User: The target is 4'-phosphopantetheinyl transferase from Lederbergia lenta.

Target sequence: MLPNKQSTGLRIFAVHIGHQLSHQEWDKFILSIPVEDRIRIENYKSWMDRQRTLLGTALVKWSIQKLAIVKQGFRTVRDENGRPYIDGNYSWQGDFNLSHSGEWIVVVFAEKGKVGIDVERIGPLNEAVMEYALTQAEWNIVSRLKDEDKTTQFYEIWTKKEAMYKTGLFPSAIPKSLDTFQMKGLYTHLFYIDPSHPVSVCWDQEKLTCEIVILDREELILYPK

Starting minibinder: MKKNITLDELVIYIAKQLRKYFTFSFDDLPEDVREEILDYIEENGFTDKQIKGGLLSLASDFGGSMDSYKEVVKQIKRSR

The predicted pose of the binder on its target:
Amino acid sequence: MLPNKQSTGLRIFAVHIGHQLSHQEWDKFILSIPVEDRIRIENYKSWMDRQRTLLGTALVKWSIQKLAIVKQGFRTVRDENGRPYIDGNYSWQGDFNLSHSGEWIVVVFAEKGKVGIDVERIGPLNEAVMEYALTQAEWNIVSRLKDEDKTTQFYEIWTKKEAMYKTGLFPSAIPKSLDTFQMKGLYTHLFYIDPSHPVSVCWDQEKLTCEIVILDREELILYPK
Amino acid sequence: MKKNITLDELVIYIAKQLRKYFTFSFDDLPEDVREEILDYIEENGFTDKQIKGGLLSLASDFGGSMDSYKEVVKQIKRSR
Repeated sequence: MLPNKQSTGLRIFAVHIGHQLSHQEWDKFILSIPVEDRIRIENYKSWMDRQRTLLGTALVKWSIQKLAIVKQGFRTVRDENGRPYIDGNYSWQGDFNLSHSGEWIVVVFAEKGKVGIDVERIGPLNEAVMEYALTQAEWNIVSRLKDEDKTTQFYEIWTKKEAMYKTGLFPSAIPKSLDTFQMKGLYTHLFYIDPSHPVSVCWDQEKLTCEIVILDREELILYPK
Repeated sequence: MKKNITLDELVIYIAKQLRKYFTFSFDDLPEDVREEILDYIEENGFTDKQIKGGLLSLASDFGGSMDSYKEVVKQIKRSR
């Protein structure tokens, strides 16, 4: 009877961005980050963009180590759109995807196949995005609702559409070309990380459960080896 | 004569420029890049609503969020 620490389902890790890091806190994080990533992070002109990028990088690194996907010494690289992936690990057949909005950074890991995740802070209903990005079927569902229900439905559909797109299974697609009412061999899961932040996950393997772990940002520096 | 850039292509171009220059501020882009973007908007007759819809829709695909791109949208509108 051994406790099973490994999950066969999707693993989601989340961190709250929090207040601006002090100089001492910043130094603890930045020293654990590969030099290539430090240069990229420090090139951002805004402290908010620097902190978000730092914490996102730290969360990905922490998660890869926690899940024992590779031993130490791995690299993450970015494709031409900035999406991170693990460089050169041919034995790992999984995927991961990172998203941020508002106060939250989330990452999802799948042991095989493709996965996408999107978080959005609920804000005003955005008619410009509805016109640009929603299919007619999606538009019809949102437009029949009133007030808060309309806004909530919009953001739920939007996160699902973005998660679907971010799987990478639809190269050259634009958001309007993806219909969240047509699954096409995909699975989705929606949850709220807090009342104002819906999160959608989309993946292409069999139906899986999602394990969600919320971390304090200080946990991302507790194991500086 | 008439442009041959779509709204989608323009919005992707803007997002890539913002990432190249490590900013979510239109005003932080080099002047020649800003003027090129504004010229595309004028020559192709894209509306403020079209630009807003496209930029906010693609924000998370290029390392941002809708919140990150709201200021970009405002700055482009003011610059037209």

Every structure and binding outcome discussed here is computed, not measured.

Is the predicted effect of D8->E/D28->Q on affinity positive, negative or null?

Model: Strongly negative. Binder D8, in helix 1, hydrogen-bonds to target Y132 and touches I174, while loop residue D28 lies against target K45. The variant cannot be placed reliably, so neither mutation can be singled out.

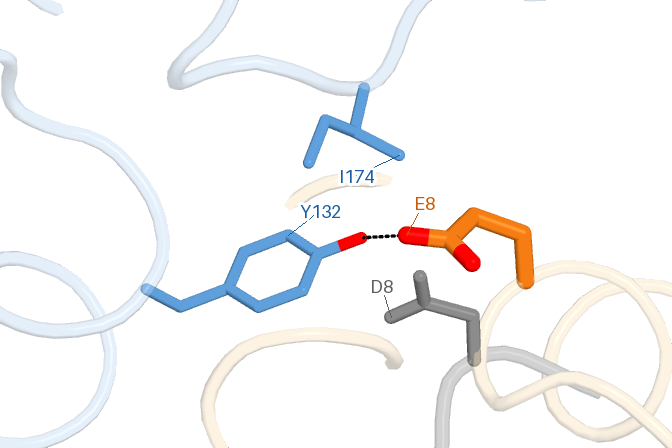
D8->E beside target Y132 and I174, with the old side chain gray, the new one orange and target residues blue. In every panel, a dashed line is a polar contact in that particular model; the description keeps to bonds found in a majority of the models.

User: Does L58->I/S65->Q gain or lose predicted affinity?

Model: It loses a great deal. L58 in helix 3 grazes target P175, and loop residue S65 rests on target S101. No dependable binding mode emerges; glutamine may be too long for that spot.

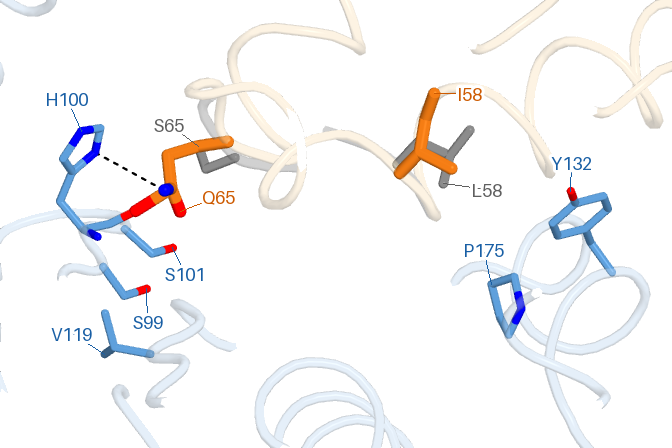
L58->I/S65->Q with target H100, S101 and P175.

User: With D28->S/S65->M, is the binder expected to hold on any differently?

Model: Yes, far more weakly, again with an uncertain placement. Serine removes the negative charge beside target K45, and methionine puts another long side chain near S101. Either could be responsible.

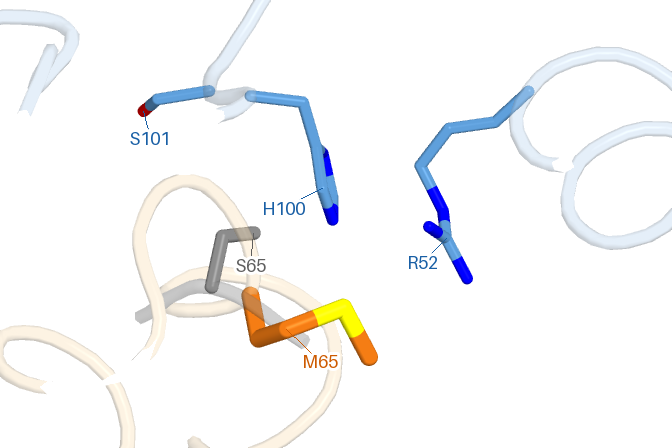
S65->M, overlaid on the earlier pose, near target R52, H100 and S101.

User: Does R19->K/F62->P make a better binder in the predictions?

Model: No, a worse one. R19 in helix 1 hydrogen-bonds to the target's E80 backbone and lies against N81 and G82, whereas lysine only brushes those two. Proline trades F62's contact with target N81 for G82, and may also strain helix 3.

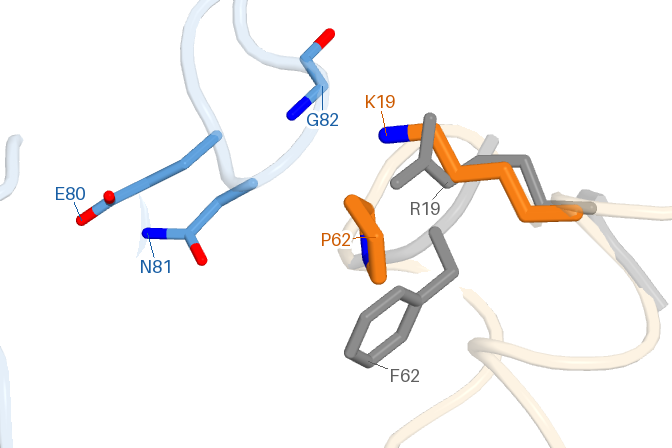
R19->K/F62->P by target E80, N81 and G82.

User: Would F24->Y/M66->F be worth keeping?

Model: No, predicted binding declines sharply. In the loop, tyrosine keeps F24's contact with target D49 and adds Y44. In helix 4, M66 sits against target V129 and W158, while phenylalanine leaves V129 for F154, Y155 and W158. The added contacts don't explain the decline, though a rigid ring may fit less well than flexible methionine.

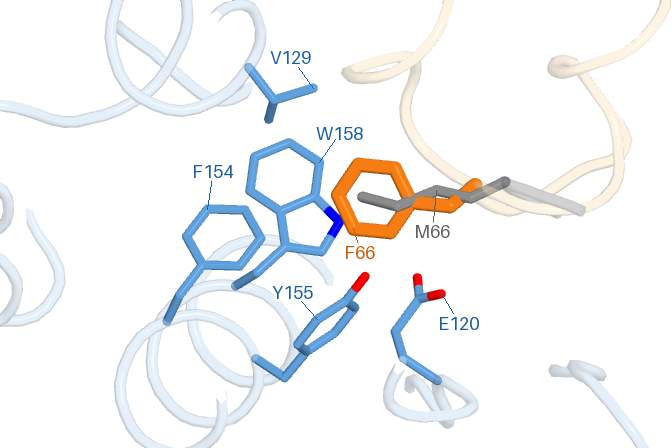
M66->F among target V129, F154, Y155 and W158.

User: Does K49->R/D61->R compromise predicted binding?

Model: No, it improves it, and this becomes the working design. Both positions are in helix 3. R49 forms salt bridges with target E127 and E131, where lysine bridged only E131. D61 held a negative charge near target E162; R61 pairs with that glutamate, keeps the Y165 contact, reaches P175 and hydrogen-bonds to the A173 backbone. Turning repulsion into attraction probably helps.

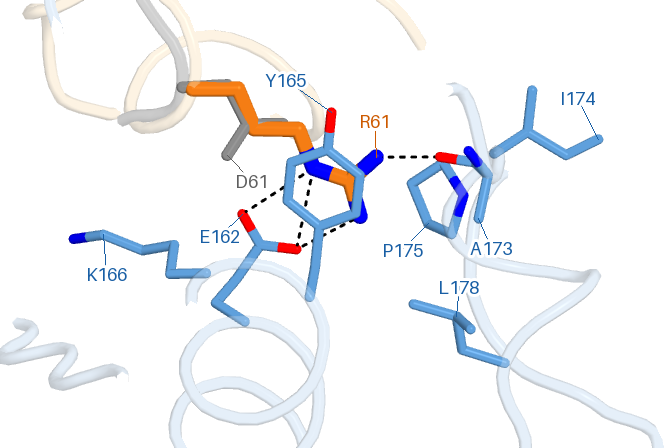
D61->R with target E162, Y165, A173 and P175.

User: What is the computed effect of R61->Q/M66->G on affinity?

Model: Strongly negative. Glutamine hydrogen-bonds to target E162 and Y165 but cannot form a salt bridge. Glycine gives up M66's hydrophobic contacts with target V129 and W158, and may loosen helix 4. Both losses could matter.

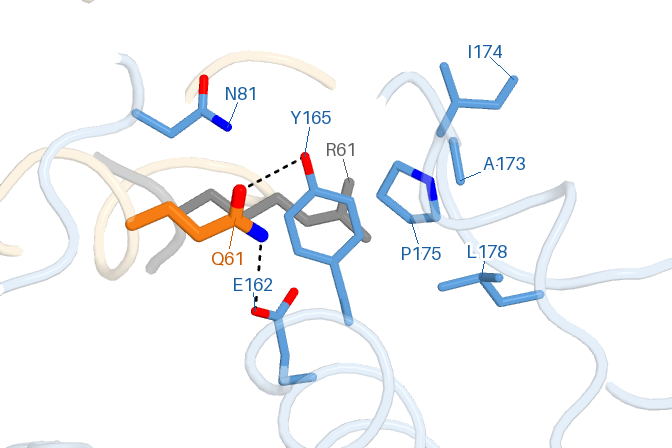
R61->Q near target E162, Y165 and A173.

User: Does D8->V/F24->N gain or lose predicted affinity?

Model: Neither, so the working design stays. Valine drops the hydrogen bond to target Y132 and only skims Y132 and I174. Asparagine replaces F24's packing against target Y44 and D49 with a hydrogen bond to D49. Either both changes are tolerated or they offset each other.

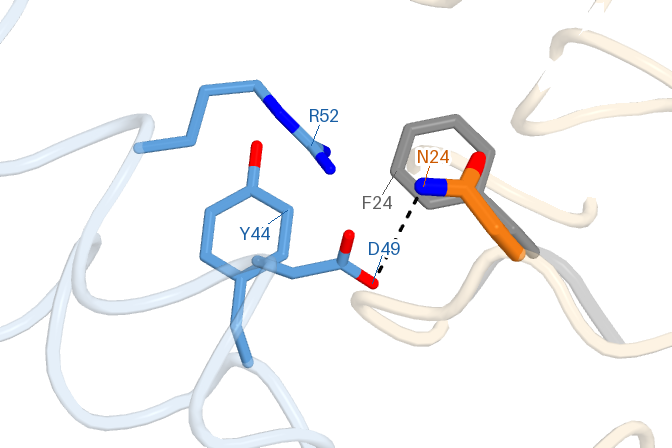
F24->N beside target Y44 and D49.

User: With S57->A/S65->T, does the modelled hold change?

Model: Yes, it strengthens, and both mutations join the working design. A57 in helix 3 meets target Y132 and W158 as serine did, but a small nonpolar group plausibly suits those rings better. T65 rests against target H100 and S101, where serine was just brushing H100. Binder R19 also gains a hydrogen bond to the target's N81 backbone.

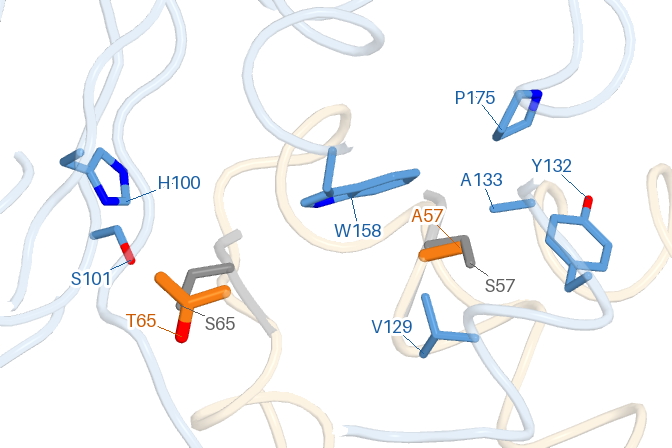
S57->A/S65->T with target Y132, W158, H100 and S101.

User: Is K52->E/L58->I predicted to make a better binder?

Model: Yes, and both are carried forward. E52 in helix 3 keeps lysine's contact with target A128 and adds a hydrogen bond to N126. I58 touches target P175 as leucine did. Elsewhere, the backbones of binder Y21 and F22 gain hydrogen bonds to target N43, while R19 loses its bonds to the target backbone. Since I58 is acceptable here, suspicion for the earlier L58->I/S65->Q loss falls on the glutamine.

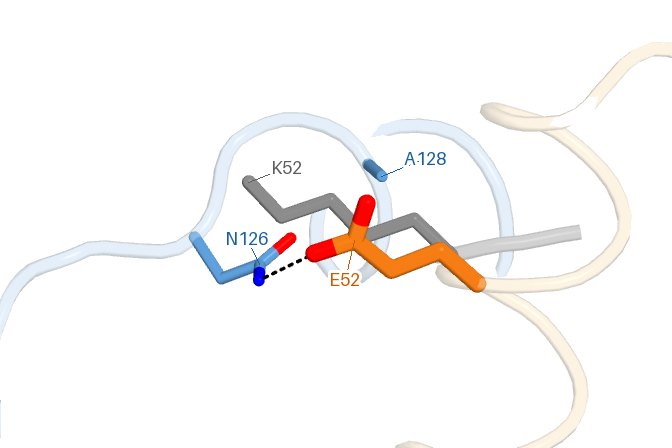
K52->E beside target N126 and A128.

User: Would D8->L/G63->L be worth adopting?

Model: No, predicted binding declines. L8 keeps target I174 but loses Y132 altogether. In the loop after helix 3, G63 makes only faint contact, whereas L63 touches target G82 and bonds to H100 through its backbone. Those gains may not make up for losing Y132 and the Y21 and F22 bonds to target N43.

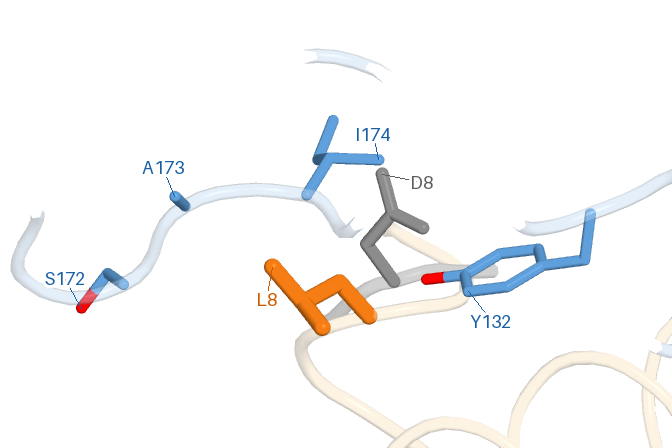
D8->L near target Y132 and I174.

User: Does D8->L/R49->L compromise binding relative to the working design?

Model: Yes, it is predicted to. L8 again loses target Y132, and the bonds to N43 vanish again. L49 retains target A128 but forfeits both salt bridges, so it seems a poor match for the acidic E127 and E131.

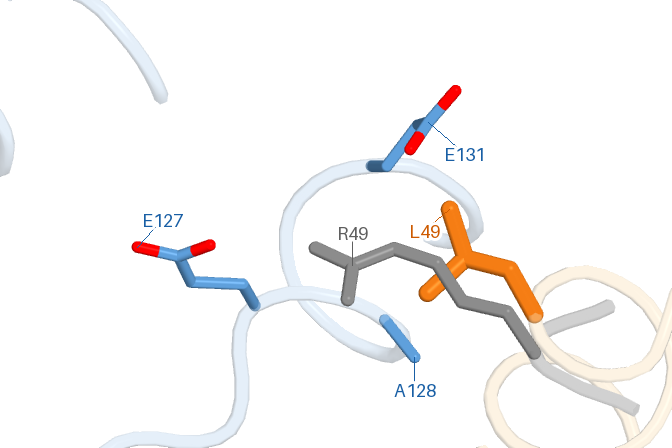
R49->L facing target E127, A128 and E131.

User: Is the predicted effect of F22->H/R49->K positive, negative or null?

Model: Essentially null, and the working design stays. In the loop, H22 keeps the contact with target R40 and the backbone bond to N43, though packing against N43 and Y21's bond to it are lost. K49 bridges only target E131. One salt bridge may suffice here, hinting that R61 drove the earlier K49->R/D61->R gain.

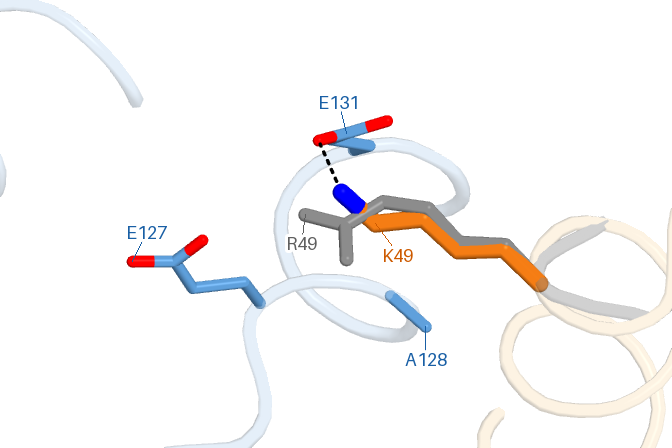
R49->K facing target E127, A128 and E131.

User: Does D8->K/A57->R gain or lose computed affinity?

Model: It loses heavily, and no convincing complex forms. Lysine reverses the charge beside target Y132 and I174, while arginine puts a long, charged side chain where alanine fits against Y132 and W158. Crowding is a plausible cause.

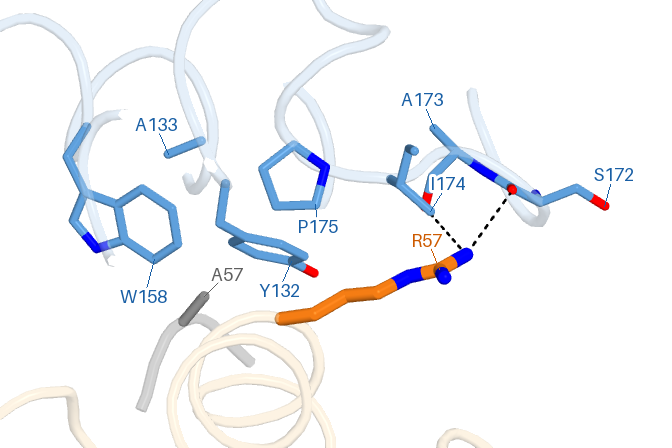
A57->R among target Y132, W158 and I174.

User: With A57->I/S60->F, is the binder expected to hold on differently?

Model: Yes, more weakly. I57 leaves target Y132 and W158 for I174. F60, also in helix 3, exchanges serine's hydrogen bond to target E162 for broad packing that includes W158, Y165 and P175. The binder shifts, and its L7 and D8 lose target Y132. The added bulk seems to push it out of position.

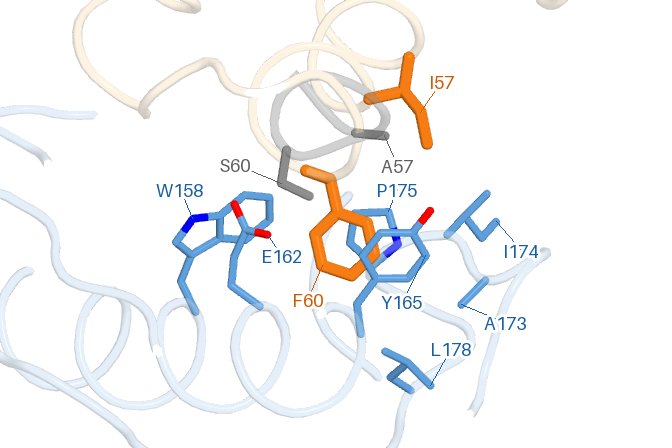
A57->I/S60->F, with the old binder overlaid on the new pose, near target W158, E162, Y165 and I174.

User: Does A57->R/F62->L make a better binder?

Model: No, a far worse one by prediction, with no trustworthy placement. Leucine replaces the ring that meets target N81, and arginine again occupies the spot by Y132 and W158. Both R57 variants fare this way, which implicates arginine without isolating it.

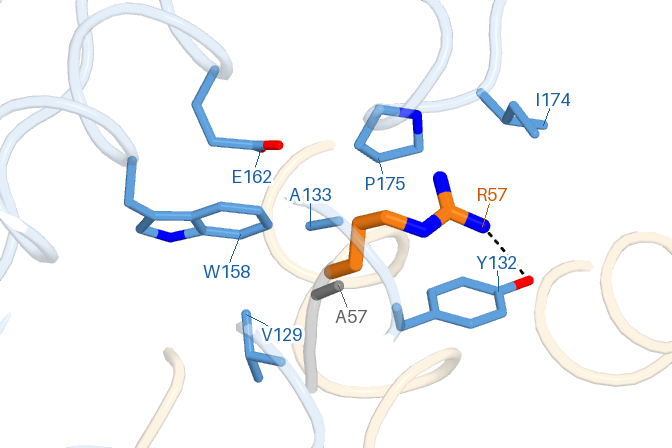
A57->R near target V129, Y132 and W158.

User: Would F24->W/I58->L be worth keeping?

Model: No, predicted binding declines. W24 still touches target Y44 and now hydrogen-bonds to D49, while L58 keeps P175. Binder Y21 loses its bond to target N43, but so it does in the neutral F22->H/R49->K variant, so the contacts offer no clear explanation.

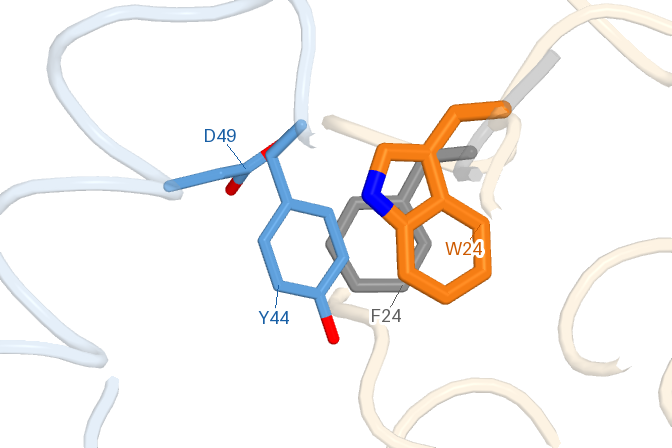
F24->W beside target Y44 and D49.

User: Which design is best overall, and what does this target want?

Model: The working design with K49->R/K52->E/S57->A/L58->I/D61->R/S65->T is predicted to bind far better than the start, with a confidently modelled interface.

Final sequence: MKKNITLDELVIYIAKQLRKYFTFSFDDLPEDVREEILDYIEENGFTDRQIEGGLLAIASRFGGTMDSYKEVVKQIKRSR

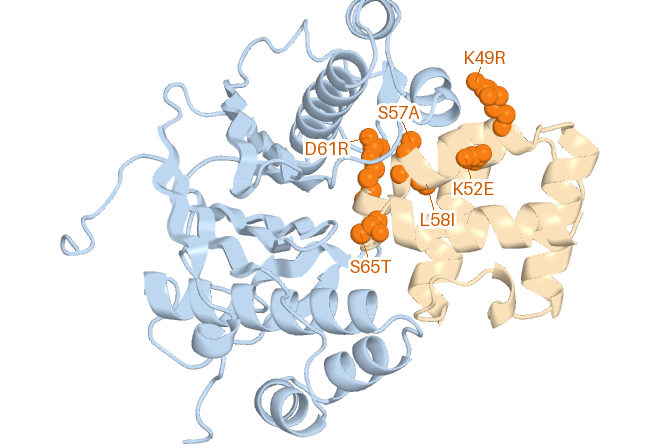
The final complex, with the target pale blue, the binder pale orange and side chains that differ from the start as orange spheres.

Because the mutations come in pairs, preferences at single positions are inferences. The predictions favor an interface centered on helix 3, with positive charges facing the target's glutamates: arginine at binder position 61 for E162, and arginine or lysine at 49 for E131. They favor small residues at 57 and 60, alanine against target Y132 and W158 and serine bonding to E162. The best design also has E52 bonding to target N126, I58 against P175, M66 against W158 and compact threonine at 65.

Around that center, the predictions favor keeping binder R19 and F62 near target N81, D28 near K45, and D8 on Y132, although valine at 8 is tolerated alongside N24. Position 22 accepts histidine as well as phenylalanine.

They disfavor bulk at 57 and 60, long side chains at 65, glycine or phenylalanine at 66, larger rings at 24, and loss of the positive charge at 49 or 61. Extra contacts alone do not ensure better predicted binding.